Scientist: The target is a bacterial phosphotransferase, possibly just one domain of it, and the binder is a nanobody.

Target sequence: MEEERSGKIIVHVDHDLADLIPGYLANRKKDIAAIKEALDKKDMATIRIIGHSMKGSGGGYGFESITDIGRIMEKAAKENNSEDIYLQMTRLDDYLHRLDIVYE

Starting nanobody: AVQLQASGGGFVQPGGSLRLSCAASGFTDDDYNQGWFRQAPGKEREFVSYIFERLDLTYYADSVKGRFTISRDNSKNTVYLQMNSLRAEDTATYYCAKNTPLTRLSRPSGYKYWGQGTQVTVSS

Here is the predicted structure of the unmutated complex.
Amino acid sequence: MEEERSGKIIVHVDHDLADLIPGYLANRKKDIAAIKEALDKKDMATIRIIGHSMKGSGGGYGFESITDIGRIMEKAAKENNSEDIYLQMTRLDDYLHRLDIVYE
Amino acid sequence: AVQLQASGGGFVQPGGSLRLSCAASGFTDDDYNQGWFRQAPGKEREFVSYIFERLDLTYYADSVKGRFTISRDNSKNTVYLQMNSLRAEDTATYYCAKNTPLTRLSRPSGYKYWGQGTQVTVSS
């Protein structure tokens, strides 16, 4: 469950998942770079695949915003809606910078 | 206090070039979205160009692609709009704007902070 407090987005994650989190989040940063490259090439198929993957993976860790970003990204790629893709890229970047994980 | 100051407008012949500047003060973070908009008399303010500071992402209205280039200086205090191959239809008052977070990229309602306009007139 995501909570917003003092400019941070707080997510409570099972401590048993702690070893997986840095790799998962690093892959989201790589997704931003991959989407940027794909936009330059007008490669909507790649963007759709990345969006689909984010949609499928965020919920397992409690990253509800990543799931939602992925859903919108996938839809935007299918519709050739580059504005929504740019917006979701900045939303993902903002989320990753503001994320504060509390292990339980 | 945060401020934006747009400058660099003027008169130019068709085919000419101008460089607009948007100087920012009081903004300390690198996560701002900066947009350029323009408004001709009797028309709605329309989107021209966008940059997201942290990722250096740029986006352009179709009407200016290939002719206009948005960029930043190394200090991140000034954003430029280089306008080449200018046409009569580019005549407008140009405004710069900033926000974080951004909820709308190409709509004025997505931007909280606005500079005063600078006039660009393209005429023979």

Where is the site?

Colleague: It is a helical surface that includes target residues Lys36, Glu83, Tyr86, Leu87, Met89, Thr90, Asp93, Asp94 and His97. Numbering runs sequentially along each chain, with no antibody scheme. All the structures and outcomes we discuss come from computation, and none is a measurement.

Scientist: The substitutions are all in the nanobody, and each design builds on the incumbent, the best so far. What does Arg54Lys/Asp56Gln/Thr103Phe do?

Colleague: In CDR2, Arg54 forms a salt bridge with target Asp93 and rests against His97, while Asp56 grazes target Lys36. Thr103, in CDR3, brushes target Leu87. The combination is predicted to be severely damaging, and no reliable pose emerges. Lysine may be unable to reproduce arginine's contacts, but the three effects cannot be separated.

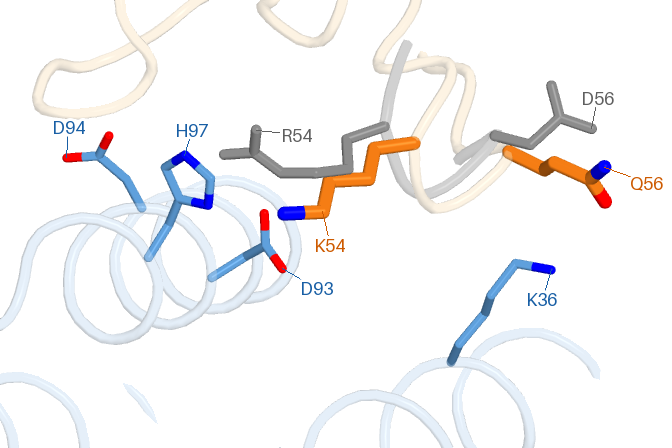
Arg54Lys and Asp56Gln are shown near target Lys36, Asp93, Asp94 and His97, with old side chains in gray, new ones in orange and target residues in blue. The close-ups each come from a single predicted structure, whose polar contacts are dashed; only those that persist from model to model count as bonds in the text.

Scientist: What about Asn33Tyr/Phe52Tyr/Leu102Trp?

Colleague: Asn33 in CDR1 just reaches target Thr90, Phe52 in CDR2 lies against Thr90 and Asp93, and Leu102 in CDR3 meets Leu87. This design comes out behind in the prediction. Tyr52 adds hydrogen bonds to target Asp93 and the Asp94 backbone, but Tyr33 only skims the surface, and Trp102 trades the Leu87 packing for glancing contacts with Arg91 and Asp94. That loss may contribute, though no substitution is isolated here.

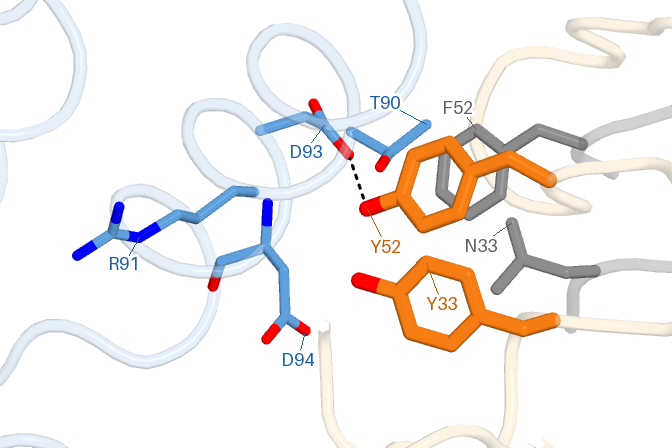
Phe52Tyr and Asn33Tyr appear beside target Thr90, Arg91, Asp93 and Asp94.

Scientist: And Asp56Trp/Thr58Ile/Ser106His?

Colleague: Asp56 and Thr58 in CDR2 lightly touch target Lys36 and Tyr86 respectively, and Ser106 in CDR3 hydrogen-bonds to target Glu83. Together the substitutions are predicted to be very harmful. The nanobody has no dependable placement, so crowding or a broken bond to Glu83 can only be a guess.

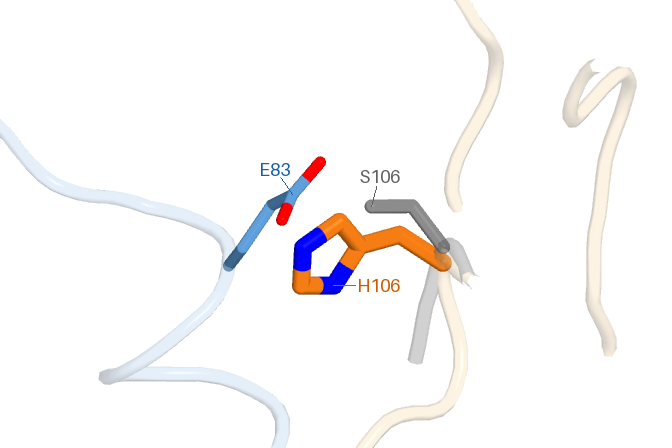
Ser106His is laid onto the incumbent's pose beside target Glu83.

Scientist: How does Arg54His fare by itself?

Colleague: It replaces the arginine that pairs with target Asp93 and leans on His97. The design falls far behind in the prediction, without a trustworthy pose. Histidine is shorter and mostly neutral, so it probably cannot maintain the salt bridge.

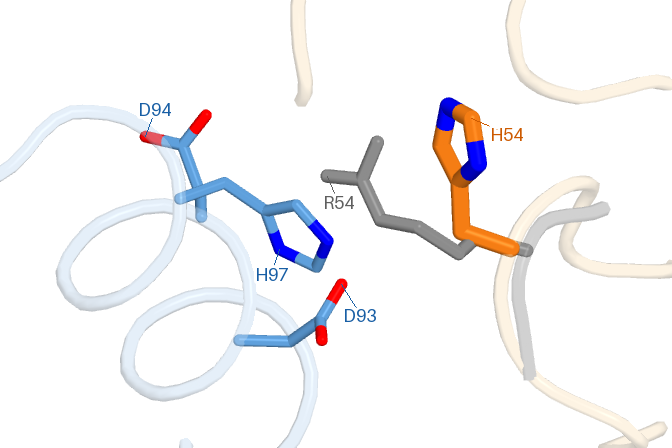
Arg54His is shown with target Asp93, Asp94 and His97.

Scientist: What happens with Asn33Val?

Colleague: This CDR1 asparagine makes only marginal contact with target Thr90. The substitution is predicted to be strongly damaging. Valine has no lasting contact with the target, and losing so faint a touch does not explain so large an effect.

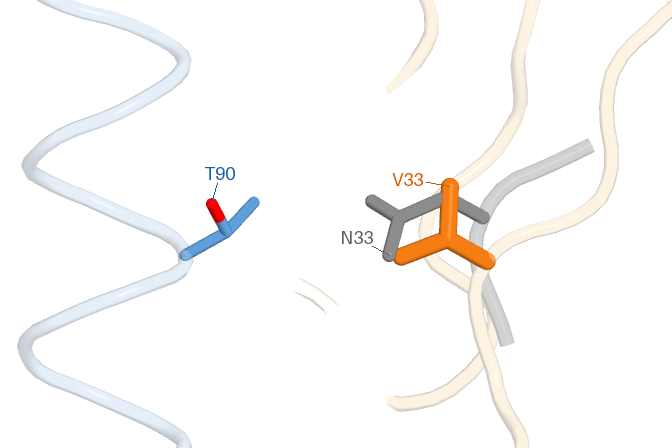
Asn33Val is shown near target Thr90.

Scientist: What about Arg54Asn?

Colleague: A small amide takes the place of the arginine at target Asp93 and His97. That is predicted to be very harmful, and the pose becomes uncertain. Asparagine can form hydrogen bonds, but its shorter reach and lack of charge probably make it a poor partner for Asp93.

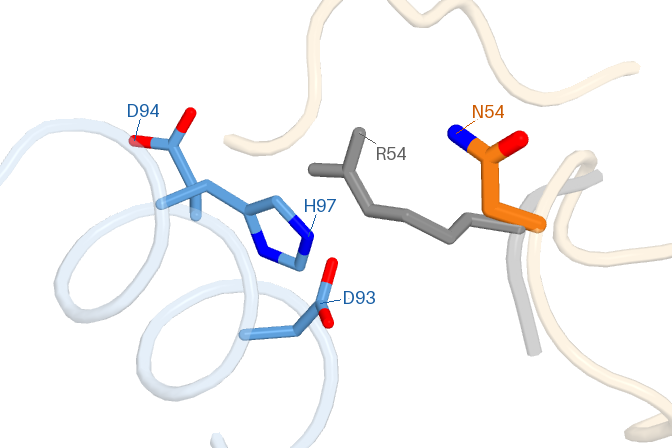
Arg54Asn is overlaid on the incumbent's pose with target Asp93, Asp94 and His97.

Scientist: What does Tyr59Ile change?

Colleague: Tyr59, in CDR2, sits against target Glu83 and Tyr86. Isoleucine comes out behind in the prediction. It keeps the Tyr86 contact but loses Glu83, and binder Leu57 leaves target Met89. New contacts from binder Leu55, Asp56 and Leu102 apparently fail to compensate. The long aromatic side chain may span this patch better than a branched one.

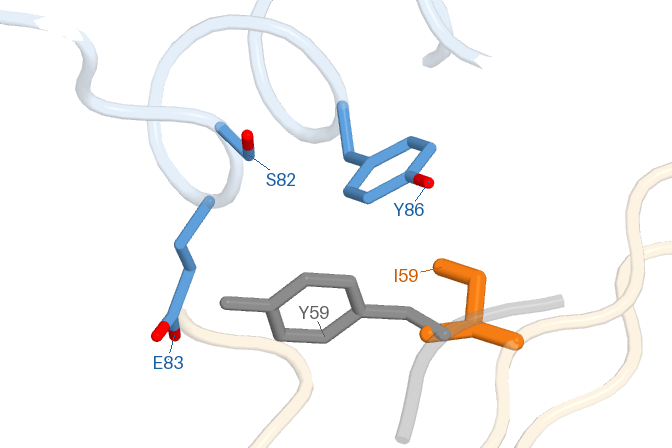
Tyr59Ile appears with target Ser82, Glu83 and Tyr86.

Scientist: And Tyr50Asp?

Colleague: Tyr50 in CDR2 only brushes target Tyr86 and Thr90. The substitution is predicted to be tolerated, with about level results, so the incumbent stays. Asp50 contacts Tyr86 and hydrogen-bonds to it, and the pose shifts. Binder Asn33 gains a hydrogen bond to target Thr90, while binder Phe47 and Tyr111 settle against Glu83 and Leu87. Packing against target Ile32 and Met89 is lost, as is the bond from binder Ser106 to Glu83. Gains and losses plausibly cancel.

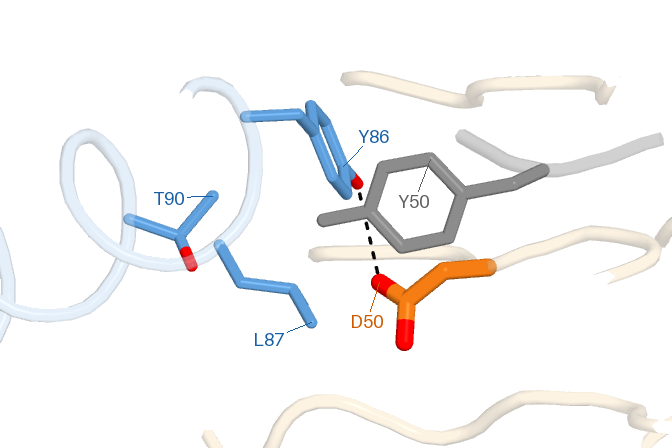
Tyr50Asp is shown beside target Tyr86, Leu87 and Thr90.

Scientist: How about Leu57Asp?

Colleague: Leu57, also in CDR2, nestles among target Lys36, Tyr86 and Met89. Aspartate there is predicted to be severely damaging, leaving no credible pose. The likely cost is putting a charge, which prefers water, on a largely nonpolar patch, even with a lysine nearby.

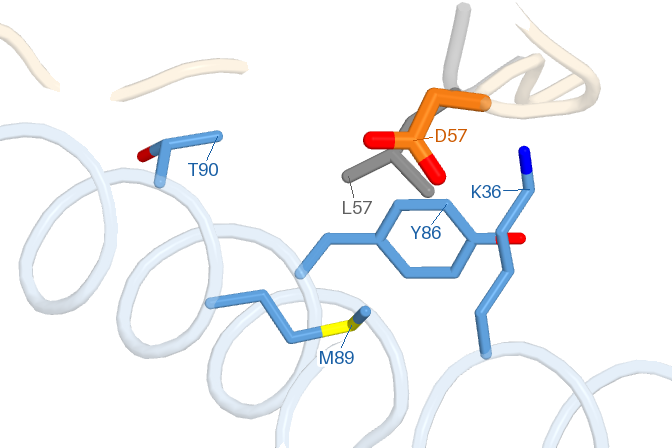
Leu57Asp is laid onto the incumbent's pose among target Lys36, Tyr86, Met89 and Thr90.

Scientist: Where does Arg54Gln land?

Colleague: The contacts at stake are again those with target Asp93 and His97. It lands far behind in the prediction, with no well-defined complex. Glutamine is longer than asparagine but still neutral, which suggests that a polar group alone cannot replace the salt bridge.

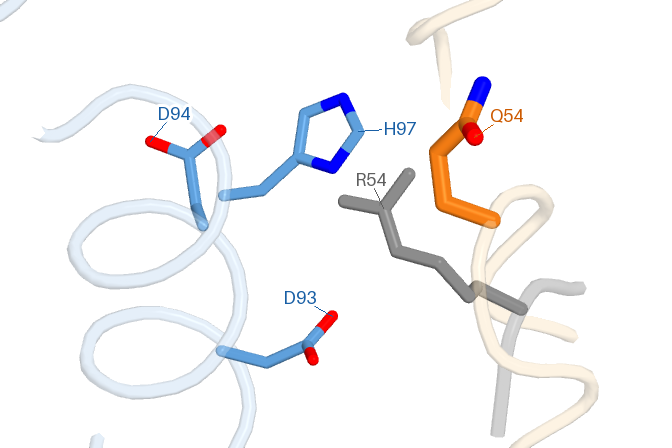
Arg54Gln appears with target Asp93, Asp94 and His97.

Scientist: What about Asn33Thr?

Colleague: The asparagine lies at the edge of contact with target Thr90. Threonine is predicted to be harmful, though less so than valine. It makes no stable contact itself, while binder Leu102 picks up Thr90. Both replacements branch close to the backbone and might disturb the loop in this incumbent, but the contacts do not settle it.

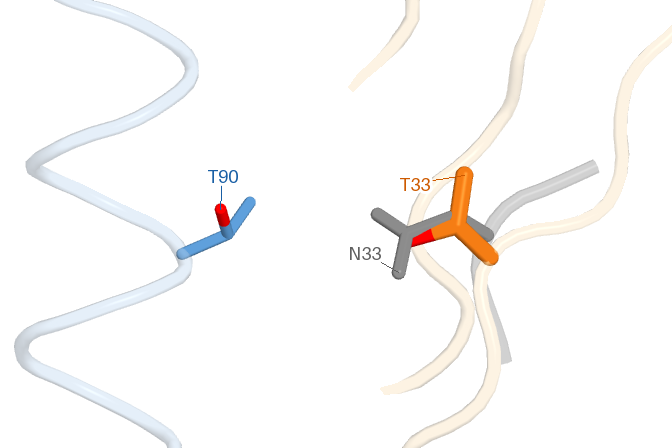
Asn33Thr is shown near target Thr90.

Scientist: And Pro101Asp?

Colleague: Pro101 is in CDR3 and has no persistent contact with the target. The design comes out behind in the prediction. Aspartate has none either, so contacts offer no explanation. Proline's rigidity may help shape the loop.

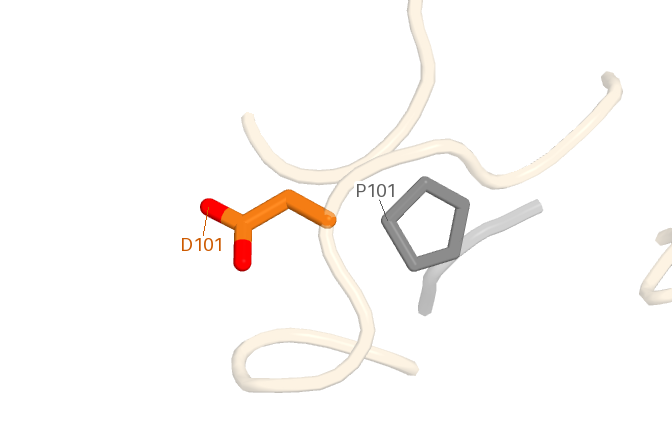
Pro101Asp is shown with no target residue close enough to draw.

Scientist: What does Arg54Gly do?

Colleague: It removes the whole side chain that reaches target Asp93 and His97. This is predicted to be highly damaging, and no convincing pose remains. As with the other single replacements here, loss of the salt bridge is a likely cause.

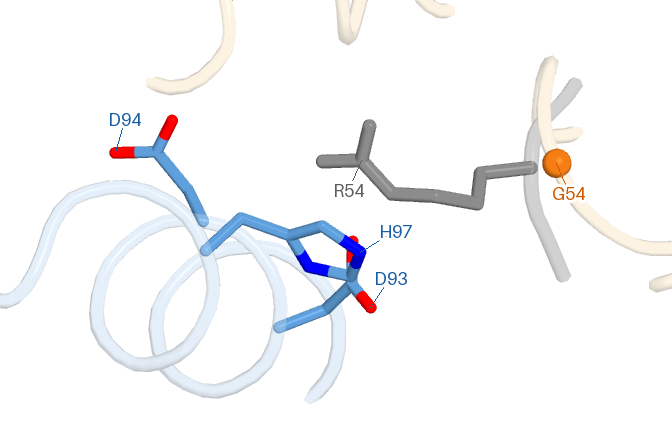
Arg54Gly is overlaid on the incumbent's pose with target Asp93, Asp94 and His97.

Scientist: How does Tyr59Asn compare?

Colleague: It takes away the ring lying against target Glu83 and Tyr86. The substitution is predicted to be very harmful, and the nanobody cannot be placed reliably. Isoleucine cost less, perhaps because it still offered Tyr86 a nonpolar surface that asparagine lacks.

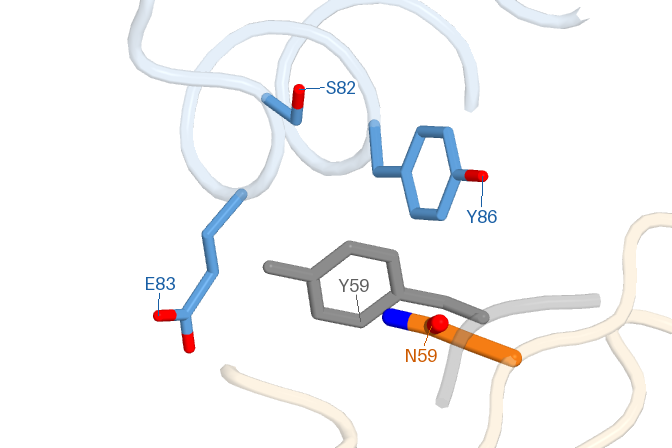
Tyr59Asn appears beside target Ser82, Glu83 and Tyr86.

Scientist: What about Phe52Tyr alone?

Colleague: Phe52 rests on target Thr90 and Asp93. Tyrosine is predicted to be advantageous, and this design becomes the incumbent. The ring keeps its packing and gains hydrogen bonds to target Asp93 and the Asp94 backbone, although binder Leu55 loses target Ile32. The added hydroxyl probably supplies the benefit by reaching polar partners beside the ring. In hindsight, the earlier setback with Asn33Tyr/Phe52Tyr/Leu102Trp likely came from one or both of the other substitutions.

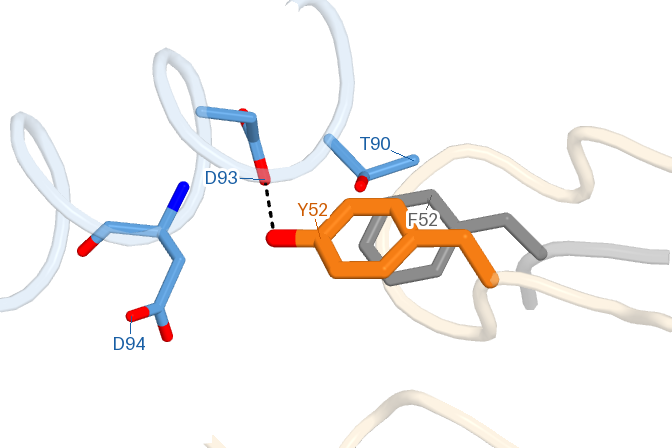
Phe52Tyr is shown with target Thr90, Asp93 and Asp94.

Scientist: With Tyr52 carried forward, what does Asp31Ser/Asn33Val/Gln34Met do?

Colleague: All three are in CDR1. Asn33 grazes target Thr90, and neither Asp31 nor Gln34 holds a contact, though Asp31 lies near the like-charged target Asp94 in the starting design. The trio comes out ahead in the prediction and is carried into the new incumbent.

Ser31 hydrogen-bonds to Asp94, Val33 brushes Thr90, and Met34 has no consistent contact. Target Glu83 loses packing from binder Leu105 and a backbone hydrogen bond from binder Ser106. Swapping a negative charge for a hydrogen-bond donor near Asp94 could help, but no design isolates that change. Asn33Val alone is predicted to be strongly damaging in the starting design, so its effect may depend on its neighbors or be outweighed here.

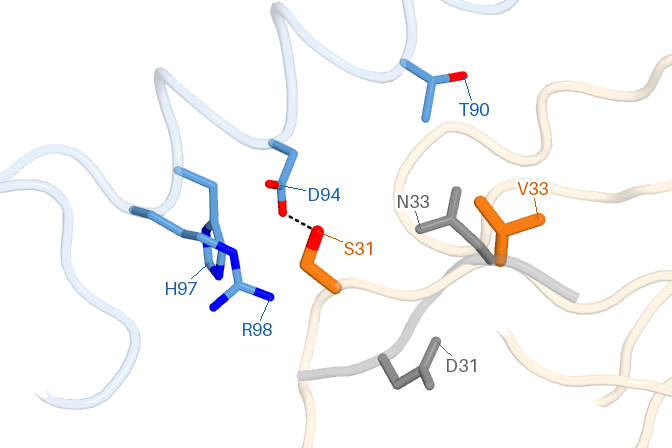
Asp31Ser and Asn33Val appear near target Thr90, Asp94, His97 and Arg98, with the previous binder laid onto the new pose.

Scientist: And Tyr59Arg on that incumbent?

Colleague: The tyrosine still lies against target Glu83 and Tyr86. Arginine is predicted to be harmful, so Tyr59 stays. Arg59 forms a salt bridge with Glu83 and both touches and hydrogen-bonds to Tyr86, while binder Arg54, Leu55 and Leu102 gain packing. These contacts do not account for the outcome. Ordering a flexible, charged side chain and stripping away its water may cost more than they return.

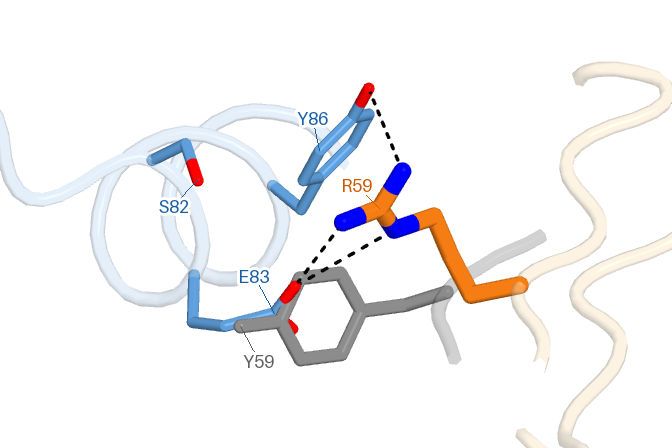
Tyr59Arg is shown beside target Ser82, Glu83 and Tyr86.

Scientist: Which design is best overall?

Colleague: The one carrying Asp31Ser/Asn33Val/Gln34Met/Phe52Tyr. It comes out far ahead of the start in the prediction, with a confidently modelled interface.

Final nanobody: AVQLQASGGGFVQPGGSLRLSCAASGFTDDSYVMGWFRQAPGKEREFVSYIYERLDLTYYADSVKGRFTISRDNSKNTVYLQMNSLRAEDTATYYCAKNTPLTRLSRPSGYKYWGQGTQVTVSS

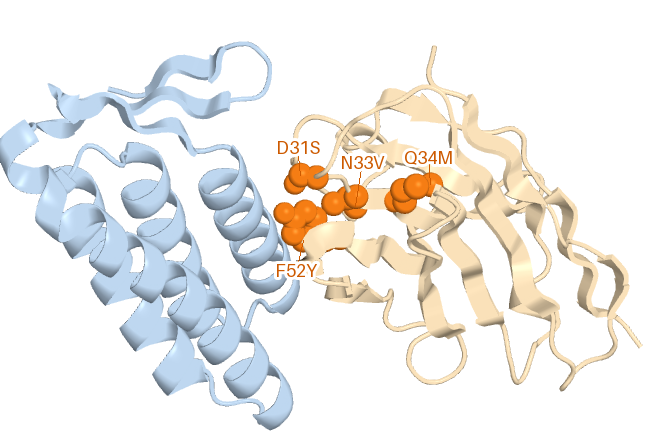
The whole final complex is shown with the target in pale blue, the binder in pale orange and side chains that differ from the start as orange spheres.

Scientist: So what does this target want from a binder?

Colleague: The predictions favor hydrogen-bond donors and a well-placed positive charge facing target Asp93 and Asp94. Binder Arg54 supplies the salt bridge and, along with Asp30, hydrogen-bonds to target His97. Tyr52 combines ring packing with hydrogen bonds, and Ser31, favored as part of the CDR1 trio, reaches Asp94.

Toward target Tyr86 and Met89, they favor nonpolar and aromatic packing from binder Leu57 and Tyr59. CDR3 completes the modelled interface, with Leu102 on target Thr90 and Asp94, Leu105 on Leu87, and Ser106 hydrogen-bonded to Glu83.

The predictions argue against shorter, neutral side chains at binder position 54, aspartate at 57 or 101, and giving up the ring at 59, even for a new salt bridge. They also favor care at position 33, where a residue that hardly meets the target can still change the outcome greatly.